Designing a minibinder against a gammaproteobacterial aldehyde-activating protein

The target, an aldehyde-activating protein from Gammaproteobacteria or one domain of it: MMKGECVCGEVKFTITGDTSQIIVCHCSTCRKATGAGGVPIIIASNQIFHWDSGVDSIRSWDAPVGEWTTNFCTVCGSPLPRANDADSMAIPAGLITLGGDDLKVEHHIYSSDKPAWEEFGDAGMVHPQAFGSGCSER

The starting binder, 87 residues long: QRRLKALLQAQIDEDGEIRQPLLYDAKGRARRLTPEEARELLRQAEERAAALGQPLEGAESGDFRASVTRFEKDGKPRTNIVVAEFQ

In silico complex, binder last:
């Protein structure tokens, strides 16, 4: 079981089962949306994800260039879980406050966009672009 | 491969009231729903499942999927419902 929340605690959620391992996205939009060198994401089935509180504080913003949408807390600005597809949620792994100690970085995607100062401290597979592009272990 | 058109998330509490309703579009943009909007979308999902001869939980067709999961919040039963529409 894992639990997560935004910075102010207004939005809270629970994950009751097993997720993917961590995928880190290094695309320029992810970097700008968070201020980090990459954004660690986990994928959870809709069947194991539920909101505990604060859904009325979730809002979306569309980037003017590209197909990027941010779901964020209107109180504190934290990036929030979003629908990944029909079956799953994409969750910023940094929001997890309880559980998840066994999660590992399994993949880096859009690694060709990573900042020059970023070094990977893991054995995750490195993809220059989208998942599967030029798959290599780091 | 089916592309998502919309995703409804809603919960039903022990009194039958709708909690935490949210609708995602194909780009993952979240829109808060009123309880009345969510109730209507759930009613439509129940009708679609019934037309397939299926319970809402696990109902599926080429353009529709629903899942129903039960959990406890503060010691009380709650039901999480997810309805996906495809394009």
């Amino acid at each position: 079981m894992m639990k997560g929340e935004c910075v102010c605690g207004e939005v809270k959620f629970t994950i009751t089962g097993d997720t993917s391992q961590i995928i880190v996205c290094h695309c320029s939009t992810c970097r700008k949306a968070t201020g980090a060198g990459g954004v660690p994401i986990i994928i959870a089935s809709n069947q194991i994800f539920h909101w505990d509180s604060g859904v009325d504080s979730i809002r979306s913003w569309d980037a003017p260039v590209g197909e990027w949408t941010t779901n964020f807390c209107t109180v504190c600005g934290s990036p929030l879980p979003r629908a990944n597809d029909a079956d799953s949620m994409a969750i910023p792994a940094g929001l997890i406050t309880l559980g998840g100690d066994d999660l590992k970085v399994e993949h880096h995607i859009y690694s060709s966009d990573k900042p020059a100062w970023e070094e990977f401290g893991d054995a995750g597979m490195v993809h220059p672009q989208a998942f599967g592009s030029g798959c290599s272990e780091r | 491969q089916r592309r998502l058109k919309a995703l409804l998330q809603a919960q039903i509490d022990e009194d039958g009231e709708i909690r935490q309703p949210l609708l995602y579009d194909a780009k993952g943009r979240a829109r808060r729903l009123t309880p009345e909007e969510a109730r209507e979308l759930l009613r439509q999902a129940e009708e679609r499942a019934a037309a397939l001869g299926q319970p809402l939980e696990g109902a599926e067709s080429g353009d529709f999927r629903a899942s129903v999961t039960r959990f406890e919040k503060d010691g009380k039963p709650r039901t999480n419902i997810v309805v996906a529409e495809f394009q």

The site includes the target's stretch from Asn46 to Asp62, strand residues Thr69 and Asn71, and the segment from Pro81 to Met89. It offers aromatic rings, acidic side chains and exposed backbone. All structures and outcomes here are computed, and none has been measured. Each design is made from the template, the best binder so far, which is initially the starting sequence. Mutations always refer to the binder.

What does Asn80→Gln do, at a strand position that hydrogen-bonds to the backbone of target Phe49 and rests against His50? It is predicted to strengthen binding, and it enters the template. Gln80 keeps both contacts and also bonds to the backbone of target Asn46. The extra methylene probably gives the amide a more useful reach.

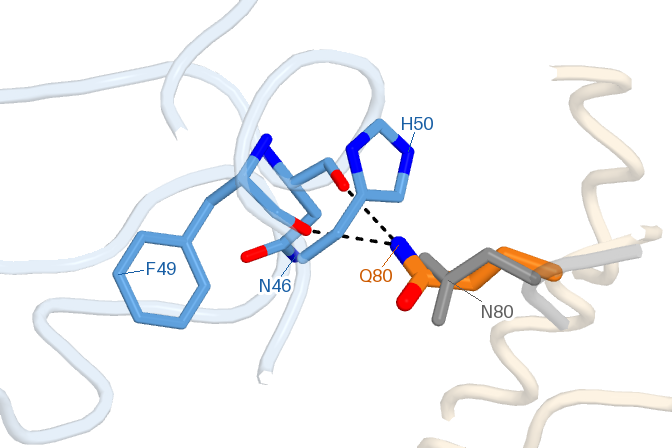
Asn80→Gln, with the old side chain in gray, the new one in orange, and target Asn46, Phe49 and His50 in blue. Only one of the repeated predictions is pictured each time, with dashes for its possible hydrogen bonds; the text goes by what most predictions agree on, which may be fewer bonds.

Binder Leu22 lies in a strand against target Trp51. How does Leu22→Pro fare? Predicted affinity is much lower, and the template keeps leucine. No reliable bound arrangement emerges. Proline lacks a backbone NH and fits poorly within strands, so it may distort the binder as well as remove hydrophobic cover from the tryptophan.

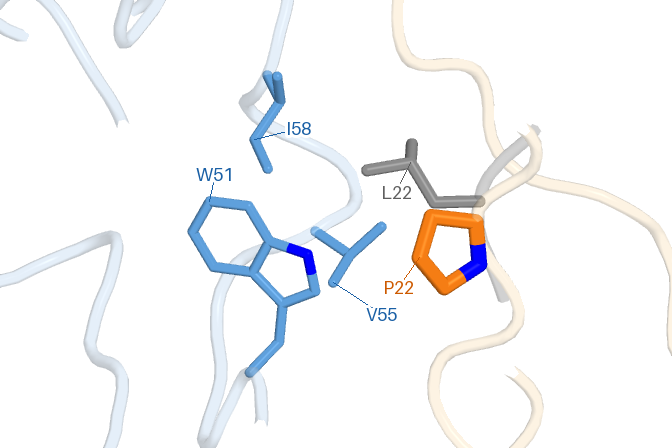
Leu22→Pro, shown with target Trp51, Val55 and Ile58.

What follows from Pro21→Val, at a loop position that only grazes target Val55? The mutation is computed to be unfavorable and is dropped. Valine makes equally little contact, but neighboring binder Gln20 stops packing against target Trp51, Asp52 and Ser53. This suggests that proline helps indirectly, by holding the loop in shape.

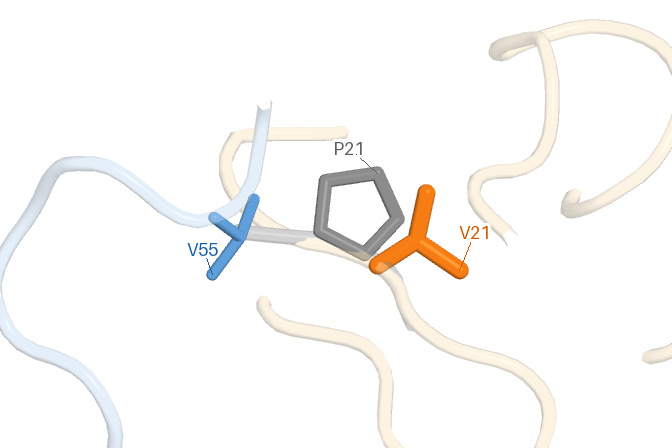
Pro21→Val beside target Val55.

And Pro21→Glu, which puts a charge at that same glancing contact with target Val55? It is predicted to weaken binding greatly, so proline stays. The binder can no longer be placed with confidence. The loop again loses its rigid ring, and a negative charge may be an added burden near the target's aspartates.

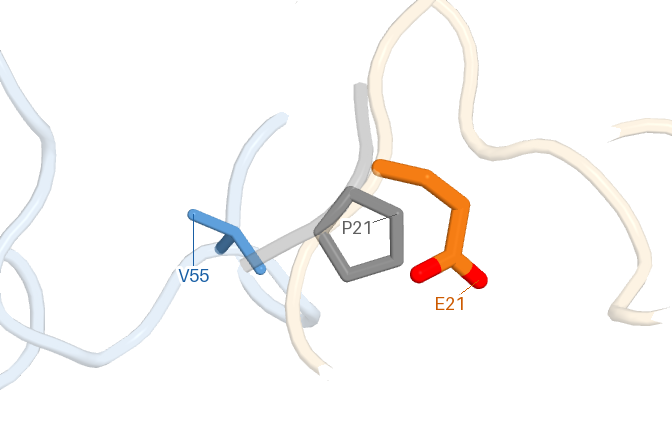
Pro21→Glu beside target Val55.

Binder Phe71 extends from a strand to meet target His50. What is the effect of Phe71→Gly? The calculation disfavors it, and the template is unchanged. The modelled complex is too uncertain to show new contacts. Glycine leaves nothing to lie against the histidine, and its flexibility may also loosen the strand.

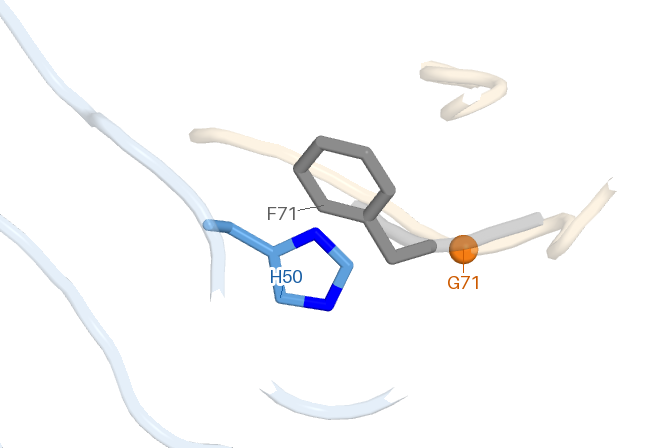
Phe71→Gly, shown with target His50.

Further along that strand, binder Lys73 leans on target Asp52. What comes of Lys73→Phe? It is predicted to boost binding and is carried forward. Phe73 rests on the same aspartate, and binder Tyr24 picks up contact with target Arg82. The lysine forms no salt bridge in the template, so its charge may matter little, while phenylalanine offers a broad packing surface and suits a strand.

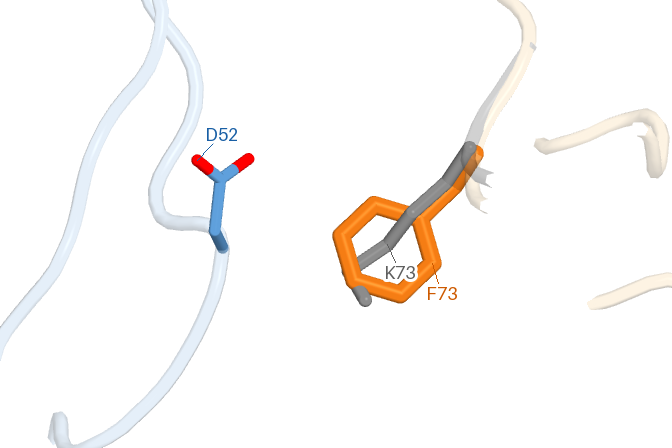
Lys73→Phe next to target Asp52.

Binder Gln20, in a loop, touches target Trp51, Asp52, Ser53 and Val55 and hydrogen-bonds to the backbone of Gly54 and Val55. How does Gln20→Asn compare? It is strongly disfavored by the calculation, and this design is set aside. Asn20 still touches target Trp51 and Val55, but bonds to the Trp51 backbone instead. In this template, the shorter side chain apparently cannot reach glutamine's hydrogen-bond partners.

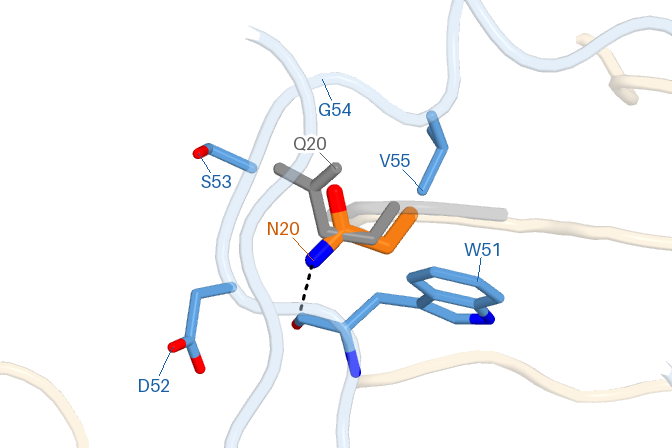
Gln20→Asn along target residues Trp51 to Val55.

What about Arg32→Pro, where the arginine, a strand residue, lies against target Asp56 and bonds to its backbone? Predicted affinity is higher, and Pro32 joins the template. It stays against the aspartate but gives up the hydrogen bond, so the contacts do not explain the gain. Proline may fix the backbone in a shape that suits this particular spot.

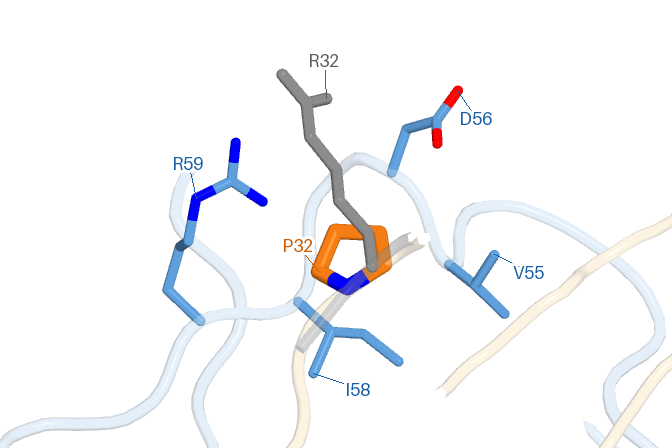
Arg32→Pro with target Val55, Asp56, Ile58 and Arg59.

Binder loop residue Leu4 touches target Ala86, and Leu22 covers target Trp51. Binder Tyr24, in the same strand as Leu22, hydrogen-bonds to target Trp51 and nestles against Arg82, Ala83 and Met89. What does Leu4→Tyr + Leu22→His + Tyr24→Ile do? The combination is predicted to diminish binding sharply, and none of it is kept. No dependable complex is obtained. Disturbed packing around target Trp51 and Met89 is a plausible cause, but no single mutation can be blamed.

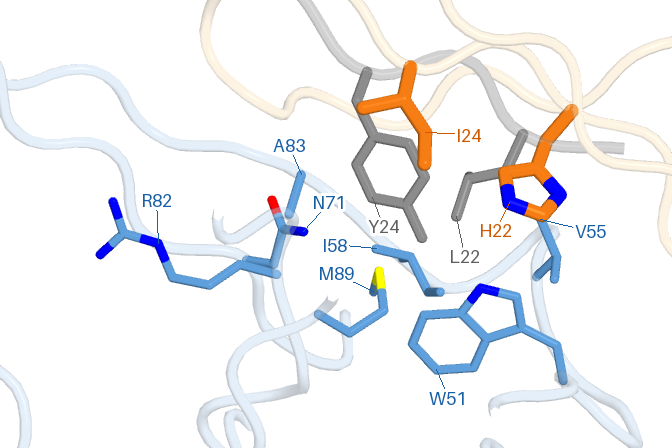
Tyr24→Ile and Leu22→His among target residues including Trp51, Arg82, Ala83 and Met89.

Binder Arg29, in a strand, runs along target Ser60, Asp62 and Thr69 and forms a salt bridge with Asp62. How does Arg29→His turn out? Predicted affinity is lower, so arginine remains. His29 reaches only target Ser60, and the backbone of binder Gly28 and Ala30 loses its hydrogen bonds to target Asn71. Histidine, shorter and mostly uncharged, probably cannot anchor this strand to the aspartate.

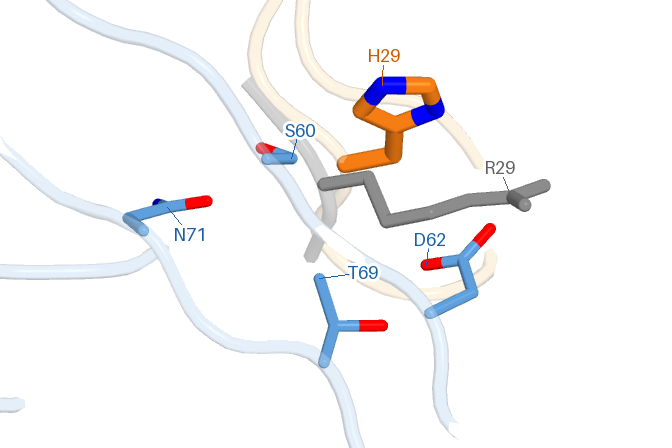
Arg29→His with target Ser60, Asp62, Thr69 and Asn71.

What results from Leu7→Val, at a strand position in contact with target Ala86? Predicted affinity is about the same, and the template retains leucine. The smaller valine only brushes the alanine, which suggests that this contact contributes little.

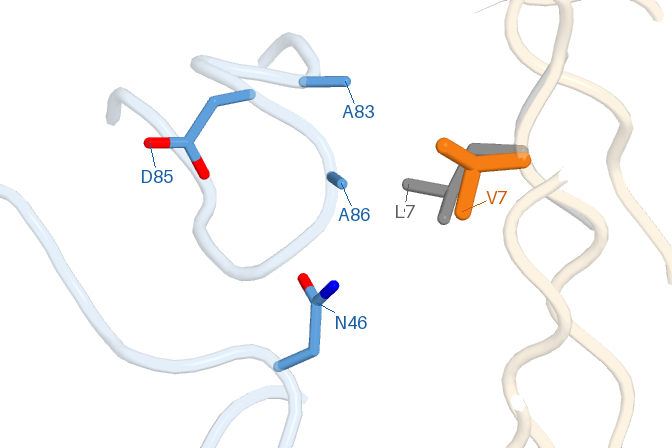
Leu7→Val near target Asn46, Ala83, Asp85 and Ala86.

Binder Gly28, a strand residue, bonds through its backbone to target Asn71. What happens with Gly28→Ser? It is computed to be favorable and becomes part of the template. Serine preserves that bond and adds one to the backbone of target Ala83. Its small hydroxyl likely reaches a polar partner without crowding the strand.

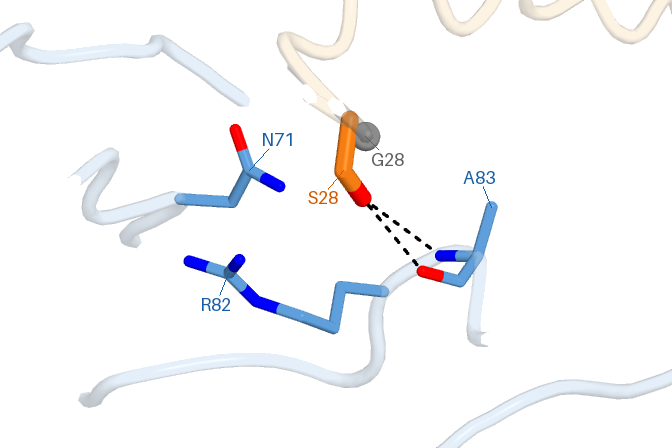
Gly28→Ser with target Asn71, Arg82 and Ala83.

Binder Gln20 still bonds to the backbone of target Gly54 and Val55, while binder strand residues Val82 and Phe86 rest on target Asn46 and Ala86, respectively. How does Gln20→Asn + Val82→Thr + Phe86→Ala fare? The set is favored by the calculation and becomes the template. Asn20 touches target Trp51 and Val55 without the old hydrogen bonds, Thr82 stays on target Asn46, and the new alanine scarcely meets the target.

Elsewhere, binder Arg2 gains a backbone-to-backbone hydrogen bond with target Ala86 and a salt bridge with Asp87, and binder Leu4 reaches target Asp85. Removing the bulky phenylalanine may let the binder's N-terminus settle against this acidic loop, though no mutation is isolated here. Since Gln20→Asn alone is strongly disfavored in an earlier template, its companions may offset or alter its cost.

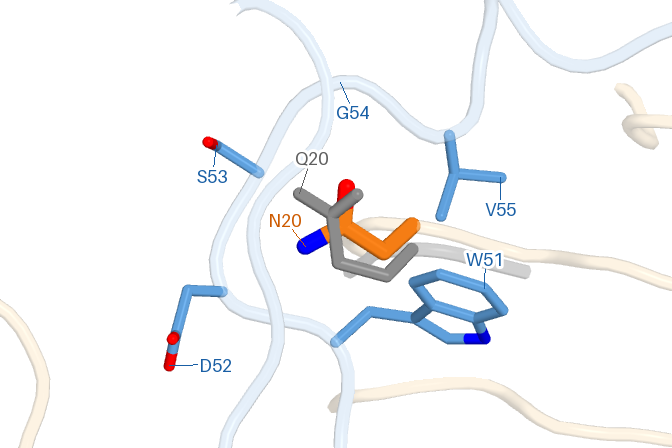
Gln20→Asn, shown with target Trp51, Asp52, Ser53, Gly54 and Val55.

In the binder's N-terminal loop, Gln1 skims target Asp85, and Leu4 sits against target Ala83, Asp85 and Ala86. Binder Ala84, in a strand, lightly touches target Asn46 and Ala86. What is the result of Gln1→Arg + Leu4→Asn + Ala84→Asn? It is computed to be highly unfavorable and is discarded. Arg1 forms a salt bridge with target Asp87, but binder Arg2 loses its own. Asn4 and Asn84 bond to the backbone of target Asp85 and Ala86, respectively. These bonds may not repay the lost leucine packing and the cost of stripping water from the amides, although the individual effects cannot be separated.

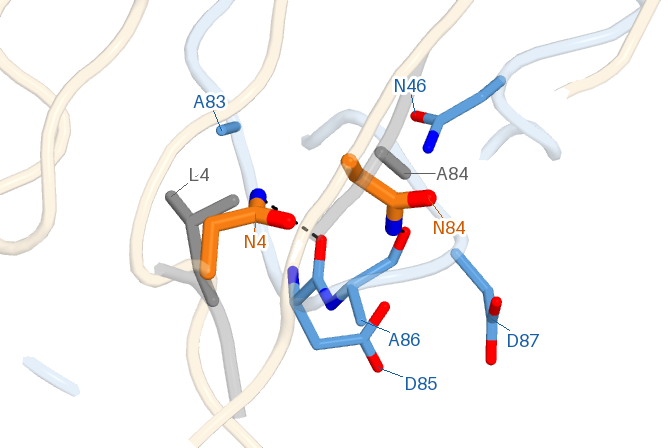
Leu4→Asn and Ala84→Asn with target Asn46, Ala83, Asp85, Ala86 and Asp87.

The binder's own Thr69, in a strand, hydrogen-bonds to the backbone of target Gln47. What does Thr69→Asn do? It leaves predicted binding essentially unchanged, and threonine stays. Asparagine also bonds to that backbone and adds some packing against Gln47, so either small polar side chain seems adequate.

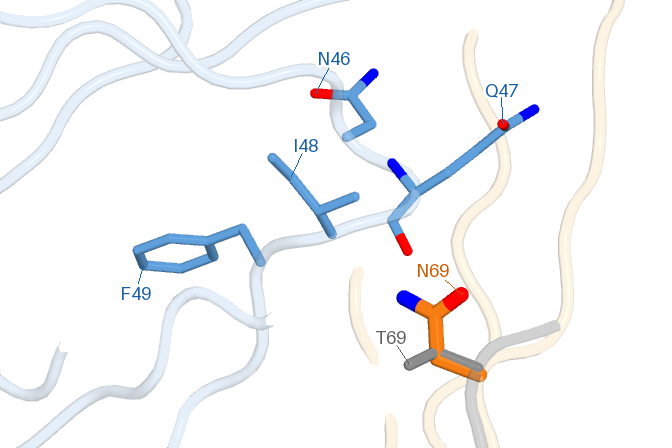
Thr69→Asn beside target Asn46, Gln47, Ile48 and Phe49.

Binder Leu7 now lies against target Asn46. How does Leu7→Ile compare? It is predicted to weaken binding substantially, and leucine is retained. Ile7 contacts target Ala86 instead. That switch hardly explains so large an effect, and neither does branching near the backbone alone, since valine is tolerated in an earlier template. The position may have become more sensitive to shape once the N-terminus engaged the target.

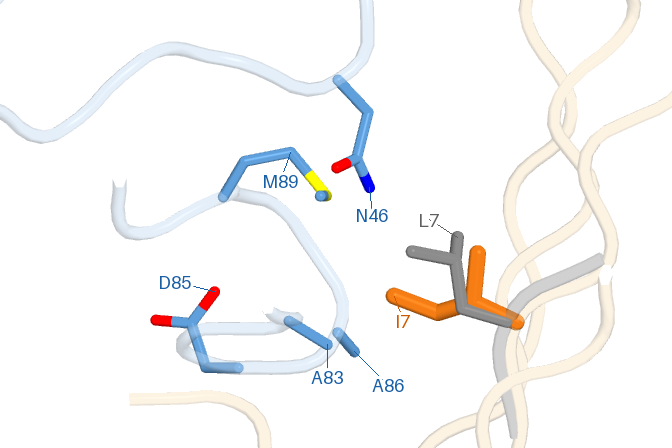
Leu7→Ile among target Asn46, Ala83, Asp85, Ala86 and Met89.

What happens with Phe71→Pro, which replaces the strand's ring against target His50? Predicted affinity is far lower, and the template keeps phenylalanine. Pro71 makes no lasting contact with the target, and binder Thr69 loses its bond to target Gln47. As with glycine, the missing aromatic packing is a likely cause, and proline may also bend the strand.

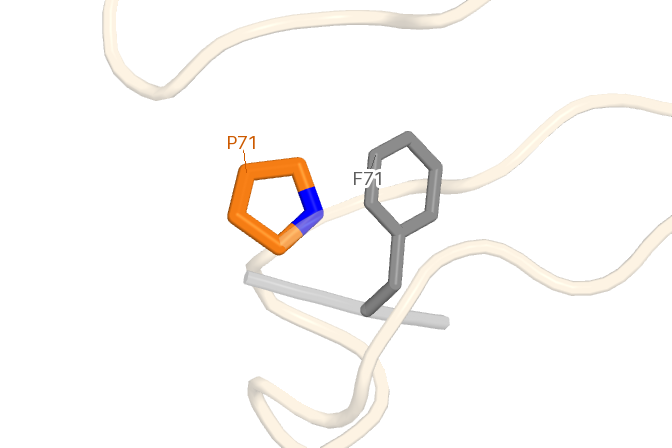
Phe71→Pro, with the old binder laid onto the new pose.

The best design overall carries Gln20→Asn + Gly28→Ser + Arg32→Pro + Lys73→Phe + Asn80→Gln + Val82→Thr + Phe86→Ala. Its predicted binding is much stronger than that of the starting binder, and its interface is modelled with confidence.

Its sequence: QRRLKALLQAQIDEDGEIRNPLLYDAKSRARPLTPEEARELLRQAEERAAALGQPLEGAESGDFRASVTRFEFDGKPRTQITVAEAQ

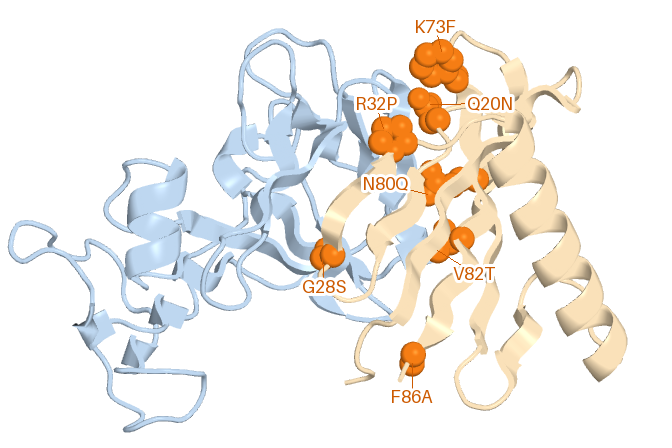
The whole final complex, with the target in pale blue, the binder in pale orange, and side chains that differ from the start as orange spheres.

Against this target, the predictions favor hydrophobic cover along the strand from His50 to Asp52, supplied by binder Phe71, Leu22 and Phe73. They also favor polar side chains that reach exposed target backbone: glutamine at binder position 80, serine at 28, and threonine or asparagine at 69. Target Asp62 and Asp87 are best met by arginines, here binder Arg29 and Arg2. Binder Leu4 and Tyr24 pack around target Ala83, though they are varied only in combinations. Likewise, binder Asn20, Thr82 and Ala86 are supported only as a set.

The predictions favor proline at binder positions 21 and 32, but argue against it at strand positions 22 and 71. They also argue against removing the ring at 71, placing histidine at 29 or isoleucine at 7, and shortening Gln20 on its own. Added hydrogen bonds do not ensure higher predicted affinity, especially when existing packing is lost along the way.